The target is tRNA adenosine deaminase from Actinomycetota.

Target sequence: MSTNEVLESPVDFAFAAWHEDGRWVVNPLPLDLADDIDALIKELQHEAQNGGAICLMSINDECFIAIRVLGEDVRILVSDVVMATEWPIAAEALDRLGFPMPDADDDDQLAGDAGIFSDLGFSAMEMAALCDDMELFPDEQLEAIAHRLGFGTEFENFLDFSSR

Starting binder sequence: PPRYGIAIRPTRANPENDVRHDVTFRGVPFVVYAEKLTRTEAALVAFLIKRSLRRLHRELEAAR

In silico complex, binder last:
Amino acid sequence: MSTNEVLESPVDFAFAAWHEDGRWVVNPLPLDLADDIDALIKELQHEAQNGGAICLMSINDECFIAIRVLGEDVRILVSDVVMATEWPIAAEALDRLGFPMPDADDDDQLAGDAGIFSDLGFSAMEMAALCDDMELFPDEQLEAIAHRLGFGTEFENFLDFSSR
Amino acid sequence: PPRYGIAIRPTRANPENDVRHDVTFRGVPFVVYAEKLTRTEAALVAFLIKRSLRRLHRELEAAR
């Protein structure tokens, strides 16, 4: 039981992104770190000493979670709150947001800061529309975010290189 | 539209490099023998397979 639990993480992939010397850097995050949102936030704060850092993760091909640290500020967005009824990492994110646990048959909706990237050119309205698009999978939603923020190429390289 | 469920789990280790991995795709189990994957690698491989199947599914739907 416990051995299988280590490999049954619902996280498909996770990475950190930050600006360094006028360029985006995208680094994969090991899933061990993604199991603990508090530890993940501390790691992002460490990487972000020069201007903030972003974590994007895809959860079981069903939703994404975005975390952004700017100094002491921590912003969190969960793309679909109903997935918290299925996945503990999404439930942990809702708990940090103070968002009440939904019923499993509630309508899909985002929780947290829809304006998480608005100063970077992805408005809250665009984010809400992105999260509400039930034809998109989380990696496609994250790709749209990555391209708008300027690290779309780095995101695609991360996914291609990950198969090694 | 269907979602492809893929999971990769080592169920037995052996003293050699190859490990049995149980793979579930659309509720159908498969067995793959390969070197042991880290947790991160297993998740990424499963993700890449799912993405490839999604692209294929969309191509087949567009051809109807």

All structures and effects on binding described here are computed predictions, and none is a laboratory measurement.

What's the likely effect of changing the binder's Arg51 to Gln and Arg54 to Val? Likely a loss in predicted binding. Neither the starting binder nor this design settles into a reliable placement, so contacts cannot explain the result. Both changes remove positive charge from the helix, which may be unhelpful against so acidic a target. The starting binder remains the template, the best design so far and the basis for the next.

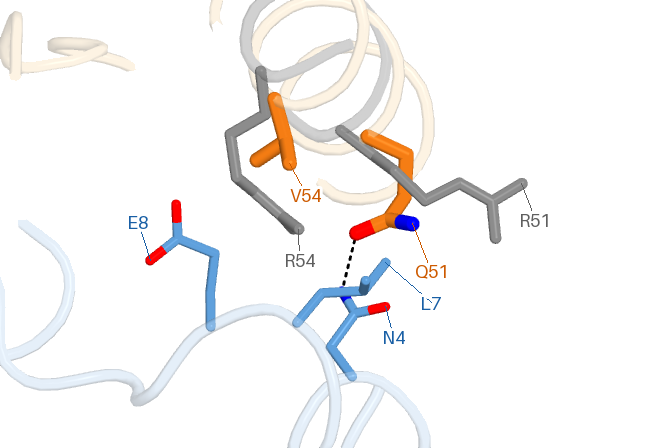
Arg51 to Gln and Arg54 to Val near the target's Asn4, Leu7 and Glu8, with old side chains gray (overlaid on the new pose), new ones orange and target residues blue. Throughout, dashed lines are the polar contacts of just the one model drawn; the text goes by what most predictions agree on, which may be fewer bonds.

Will changing Ala13 to Arg and Asn14 to Asp let the binder engage the target more strongly in the prediction? Yes, it is predicted to bind more strongly. The binder now has a defined placement, yet neither new residue, both in the first strand, keeps steady contact with the target. The contacts leave the gain unexplained. This design becomes the template.

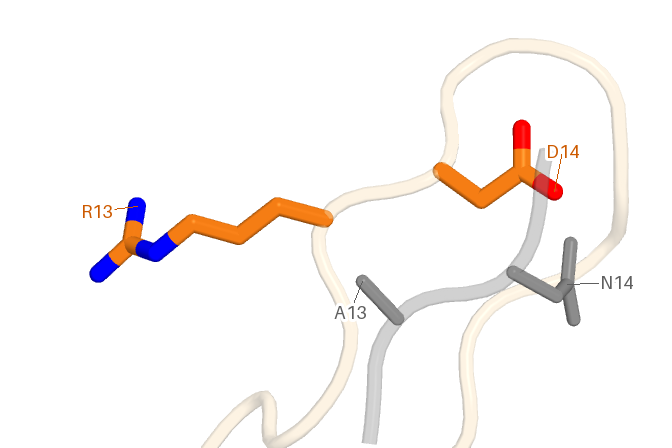
Ala13 to Arg and Asn14 to Asp, with no target residue close enough to draw.

Can you assess whether Ala7 to Met with Phe47 to Lys makes a better or a worse predicted binder? A much worse one, by prediction, with no reliable placement. The binder's Ala7, in the first strand, has no lasting target contact, but its Phe47, in the helix, nestles against the target's Asp12, Phe13, Asp139 and Leu159. Lysine could complement the aspartates, but probably cannot replace a broad ring against the hydrophobic residues. The methionine may also contribute.

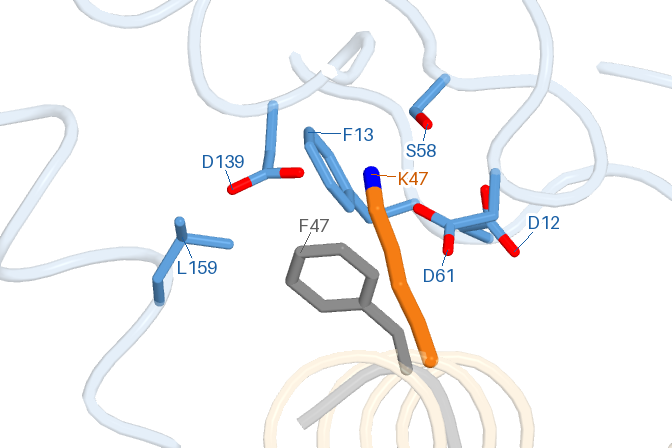
Phe47 to Lys, overlaid on the template's pose, near the target's Asp12, Phe13, Asp139 and Leu159.

What's the likely effect of Arg3 to Glu with Leu48 to Gln? Binding is predicted to weaken, and the placement becomes uncertain. In the template, Arg3 reaches from a loop to form a salt bridge with the target's Glu62, while the helix residue Leu48 grazes the target's Leu159 and Phe161. Glutamate would face a like charge, and glutamine would bring a polar group to an oily patch. Either could matter.

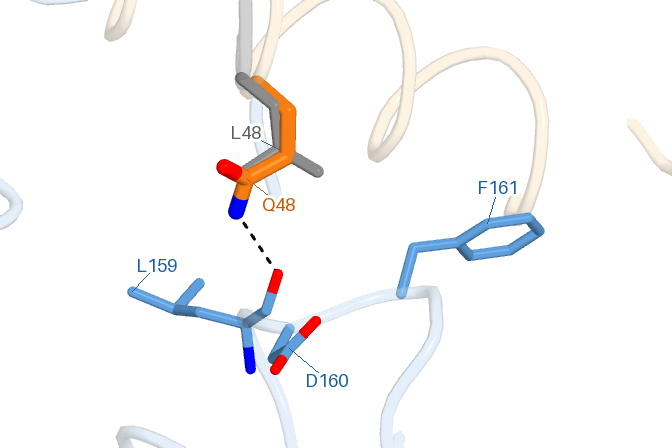
Leu48 to Gln near the target's Leu159, Asp160 and Phe161.

Will Arg39 to Gly with Ala43 to Gln give stronger modelled engagement? No, the modelled binding is weaker, with no dependable placement. The template's Arg39 lies against the target's Leu31 and forms salt bridges with Asp32 and Asp35. Glycine can do neither and tends to loosen a helix. One turn along, the binder's Ala43 just brushes the target's Val11, Asp12 and Leu31, where glutamine may be too bulky.

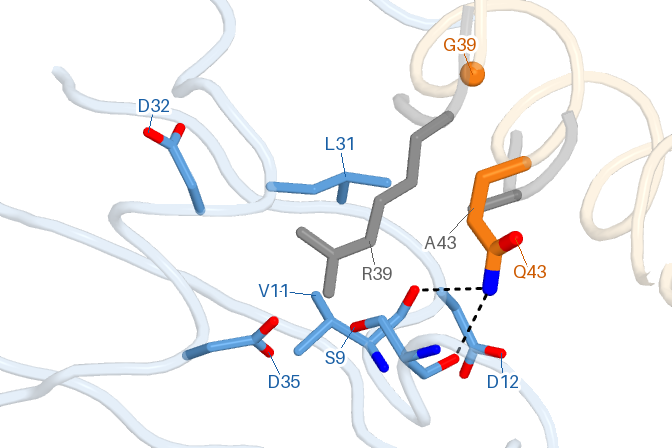
Arg39 to Gly and Ala43 to Gln near the target's Val11, Asp12, Leu31, Asp32 and Asp35.

Would you expect Arg3 to Asn with Arg58 to Glu to make a better or a worse binder? A worse binder is predicted, again without a settled placement. The template's Arg3 pairs with the target's Glu62. Its Arg58, late in the helix, pairs with the target's Glu140, rests on Phe137 and hydrogen-bonds to the backbone of Glu135. Neutralizing one arginine and reversing the other's charge plausibly undermines this attraction.

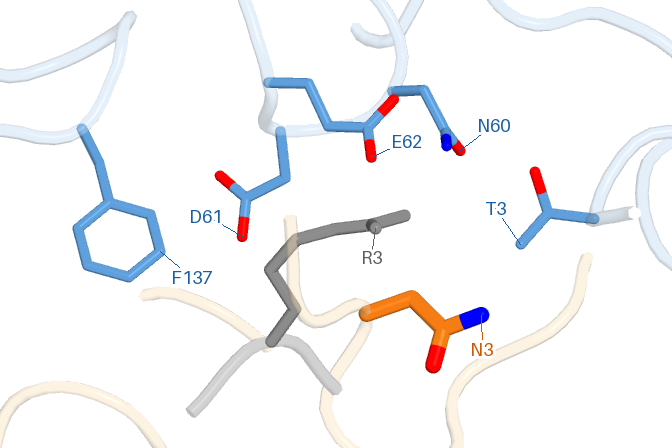
Arg3 to Asn, overlaid on the template's pose, near the target's Asp61, Glu62 and Phe137.

What's the likely effect of Pro10 to Ser with His21 to Phe? Likely a large gain in computed binding. Pro10, in the first strand, has no steady target contact, whereas Ser10 lies against the target's Leu7 and shares a backbone hydrogen bond with it. Serine has the backbone NH that proline lacks, which may help the chains pair. Position 21, in the second strand, has no steady contact before or after, though an indirect contribution is possible.

The binder also shifts. Its Arg12 gains a backbone bond to the target's Glu5, its Arg3 leaves Glu62 for the backbone of Met134, and its Tyr4 replaces Pro1 against Phe137. The salt bridge from its Arg39 to the target's Asp32 is lost. This design becomes the template.

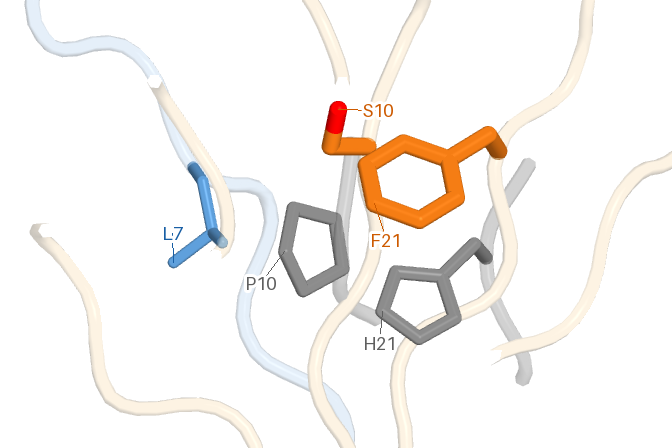
Pro10 to Ser and His21 to Phe, with the old binder overlaid on the new pose and the target's Leu7 drawn.

Will the helix changes Val45 to Thr and Lys50 to Arg strengthen predicted engagement? No, it is predicted to weaken. Lys50 forms a salt bridge with the target's Asp12, while Arg50 here only leans against Asp61. Position 45 has no steady target contact in either form, although threonine suits a helix poorly and adds polarity. The binder's strand also trades backbone bonds with the target's Leu7 and Glu5 for a bond with Glu8. Neither change can be singled out.

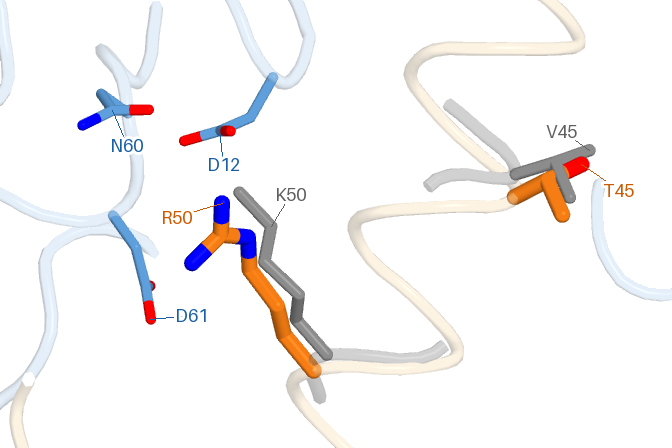
Val45 to Thr and Lys50 to Arg near the target's Asp12, Asn60 and Asp61.

Can you judge whether Phe47 to Leu with Lys50 to Leu makes a better or a worse predicted binder? A far worse one in the prediction, with no reliable placement. Leucine at 47 stays hydrophobic but offers less surface than the ring that meets the target's Asp12, Phe13, Asp139 and Leu159. Leucine at 50 cannot keep the salt bridge to Asp12. Weakening neighboring anchors together may explain the size of the drop.

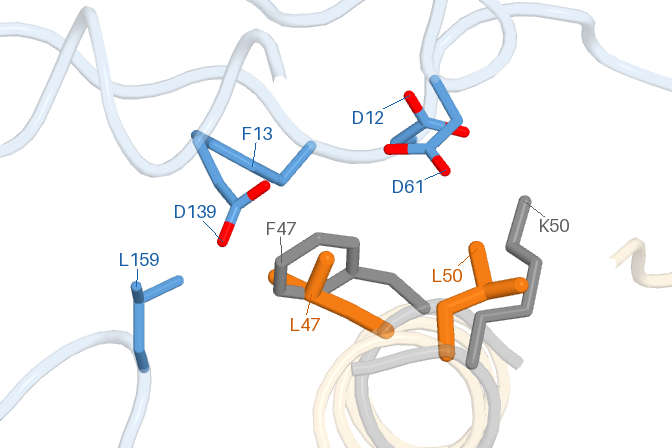
Phe47 to Leu and Lys50 to Leu near the target's Asp12, Phe13, Asp139 and Leu159.

What's the likely effect of Asp14 to Ile with Phe47 to Leu? Likely a loss in modelled binding. Leu47 keeps the target's Phe13 but no longer reaches Asp12, Asp139 or Leu159, suggesting that it underfills the site. In this template, Asp14 makes backbone hydrogen bonds with the target's Ser2 and Thr3, whereas Ile14 only skims Asn4. The strand's backbone bonds to the target's Leu7 and Glu5 also go, and a new salt bridge from the binder's Arg51 to Asp139 apparently does not compensate.

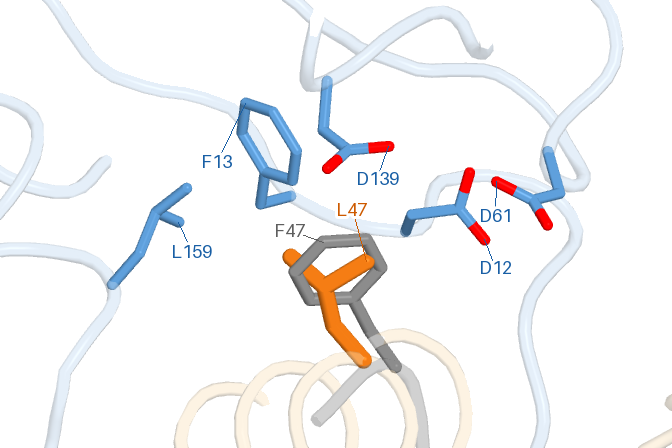
Phe47 to Leu near the target's Asp12, Phe13, Asp139 and Leu159.

Will Arg9 to Asp with Lys50 to Arg let the binder engage more strongly in the model? Yes, stronger binding is predicted. Arg50 keeps lysine's salt bridge to the target's Asp12 and adds Asp61, as its broad, charged tip allows. In the first strand, Arg9 rests on the target's Val6, while Asp9 only brushes Glu8. The pairing rearranges: the binder's Thr11 now makes backbone bonds with the target's Leu7 and Glu8, and Ser10 and Arg12 lose their bonds to Leu7 and Glu5. Since Arg50 also appears alongside Thr45 in a predicted loss, its value may depend on context. This design becomes the template.

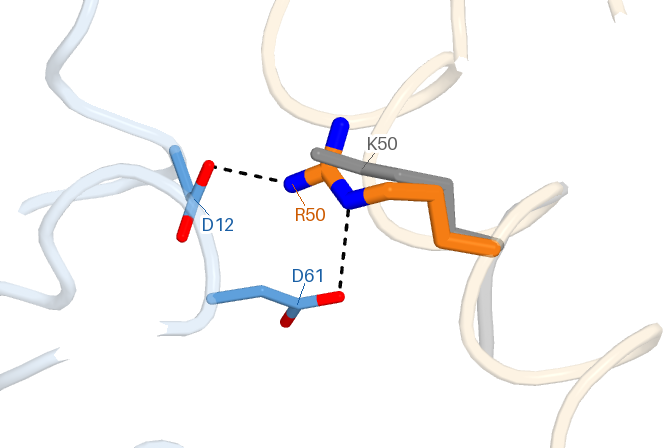
Lys50 to Arg near the target's Asp12 and Asp61.

On this template, does Arg3 to Asn with Arg58 to Glu make a better or a worse predicted binder? A much worse predicted binder. Arg3 hydrogen-bonds to the backbone of the target's Met134 and lies against Phe137, and Arg58 pairs with Glu140. Neither replacement holds a steady contact. The binder's Arg54 also loses its salt bridge to Glu140, perhaps because the new glutamate repels that acidic patch.

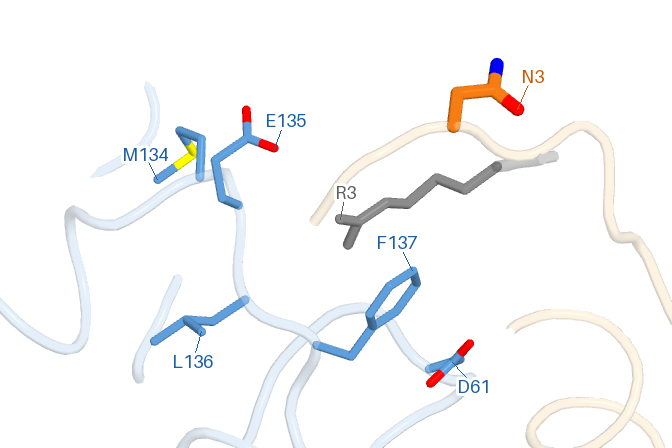
Arg3 to Asn near the target's Met134, Glu135 and Phe137.

What's the likely effect of Ala42 to Glu with Leu44 to Asp? Likely a large loss in predicted binding, and the placement is no longer dependable. In the template's helix, Ala42 lightly touches the target's Leu7, and Leu44 sits against Phe161. Both changes put negative charge beside hydrophobic residues on an already acidic target, which is probably costly. Aspartate is also a poor helix former.

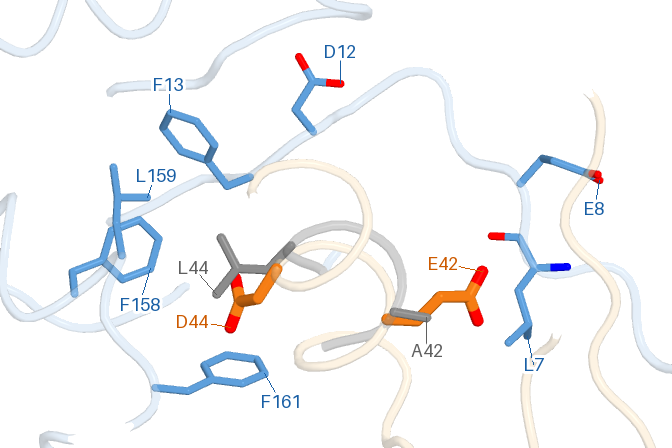
Ala42 to Glu and Leu44 to Asp, overlaid on the template's pose, near the target's Leu7 and Phe161.

Will Pro15 to Leu with Phe47 to Tyr strengthen the computed interaction? No, it is computed to be far weaker. Tyr47 keeps the target's Phe13, Asp139 and Leu159 and adds a hydrogen bond to Asp139, but loses Asp12. In a binder loop, Pro15 rests on the target's Ser2, while Leu15 makes no lasting contact. The strand loses backbone bonds to the target's Glu5, Leu7 and Glu8, though it gains a bond to Val6. A looser loop or an awkward hydroxyl could be responsible.

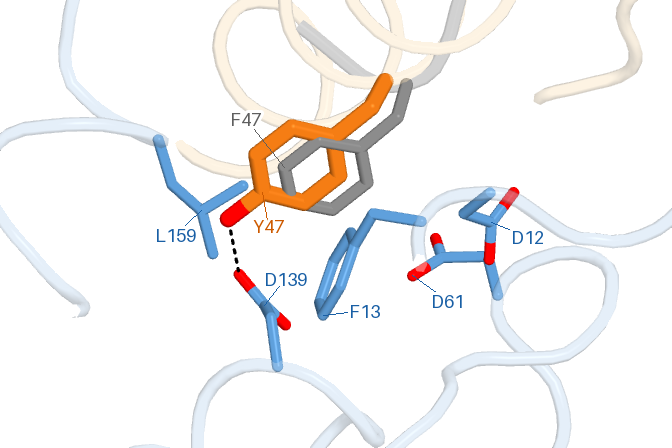
Phe47 to Tyr near the target's Asp12, Phe13, Asp139 and Leu159.

Would you expect a better or a worse binder from Arg3 to Ile with Arg39 to Ser? A worse binder is expected. Ile3 keeps neither of arginine's contacts, with the target's Met134 backbone and Phe137. In this template Arg39 pairs with the target's Asp32, but the short, neutral Ser39 only grazes Val6, Leu7 and Leu31. The strand's backbone bonds to the target's Glu5, Leu7 and Glu8 give way to a bond with Asn4. Both positions seem to benefit from arginine's reach and charge.

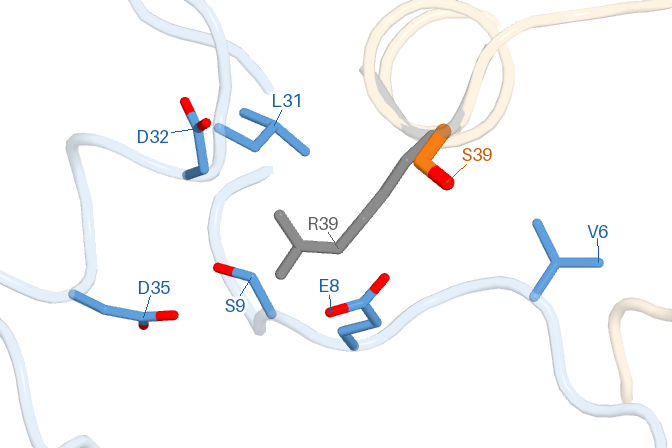
Arg39 to Ser near the target's Val6, Leu31, Asp32 and Asp35.

What's the likely effect of Asp9 to Gln with Phe47 to His? Likely a large loss in computed binding. His47 retains only the target's Asp139, giving up Asp12, Phe13 and Leu159, so a smaller, polar ring appears to be a poor substitute. Gln9 loses aspartate's slight touch on the target's Glu8, and the binder's Thr11 loses its bonds to Leu7 and Glu8.

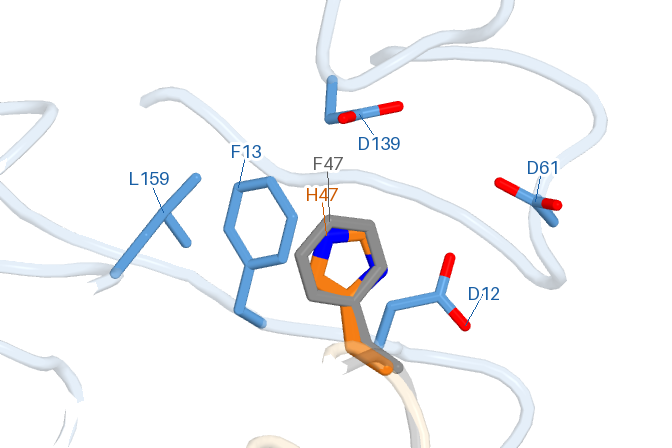
Phe47 to His near the target's Asp12, Phe13, Asp139 and Leu159.

The best design overall carries Arg9 to Asp, Pro10 to Ser, Ala13 to Arg, Asn14 to Asp, His21 to Phe and Lys50 to Arg. It is predicted to bind far better than the starting binder, with a confidently modelled interface.

Final binder sequence: PPRYGIAIDSTRRDPENDVRFDVTFRGVPFVVYAEKLTRTEAALVAFLIRRSLRRLHRELEAAR

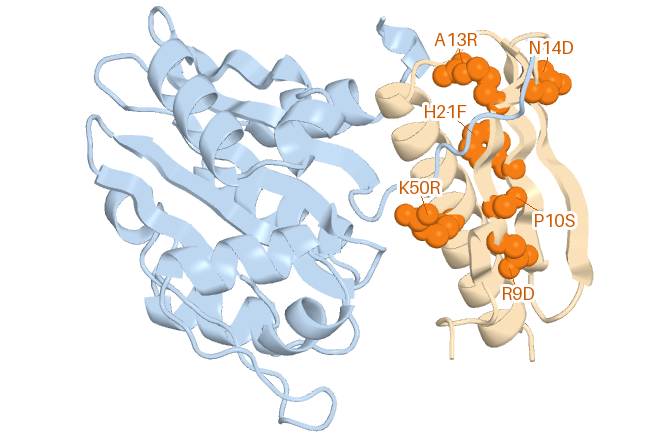
The final complex, with the target pale blue, the binder pale orange and side chains that differ from the start as orange spheres.

The predictions favor a binder whose helix offers hydrophobic side chains flanked by positive ones. Phenylalanine suits position 47, against the target's Phe13 and Leu159, and Leu44 and Val45 cover the target's Phe161. Arginines at 39, 50, 54 and 58 meet the target's Asp32, Asp12, Asp61, Asp139 and Glu140, while the binder's Arg3 and Tyr4 lie against Phe137. The predictions also favor a strand free to pair with the target's N-terminal segment, with serine rather than proline at 10, and Thr11 and Arg13 making backbone bonds to the target's Leu7, Glu8 and Glu5.

Because the changes come in pairs, each individual preference is an inference. Still, the predictions argue against replacing Phe47 with lysine, leucine, tyrosine or histidine, removing the arginines that face acidic patches, or placing acids at 42 and 44 beside the target's hydrophobic residues.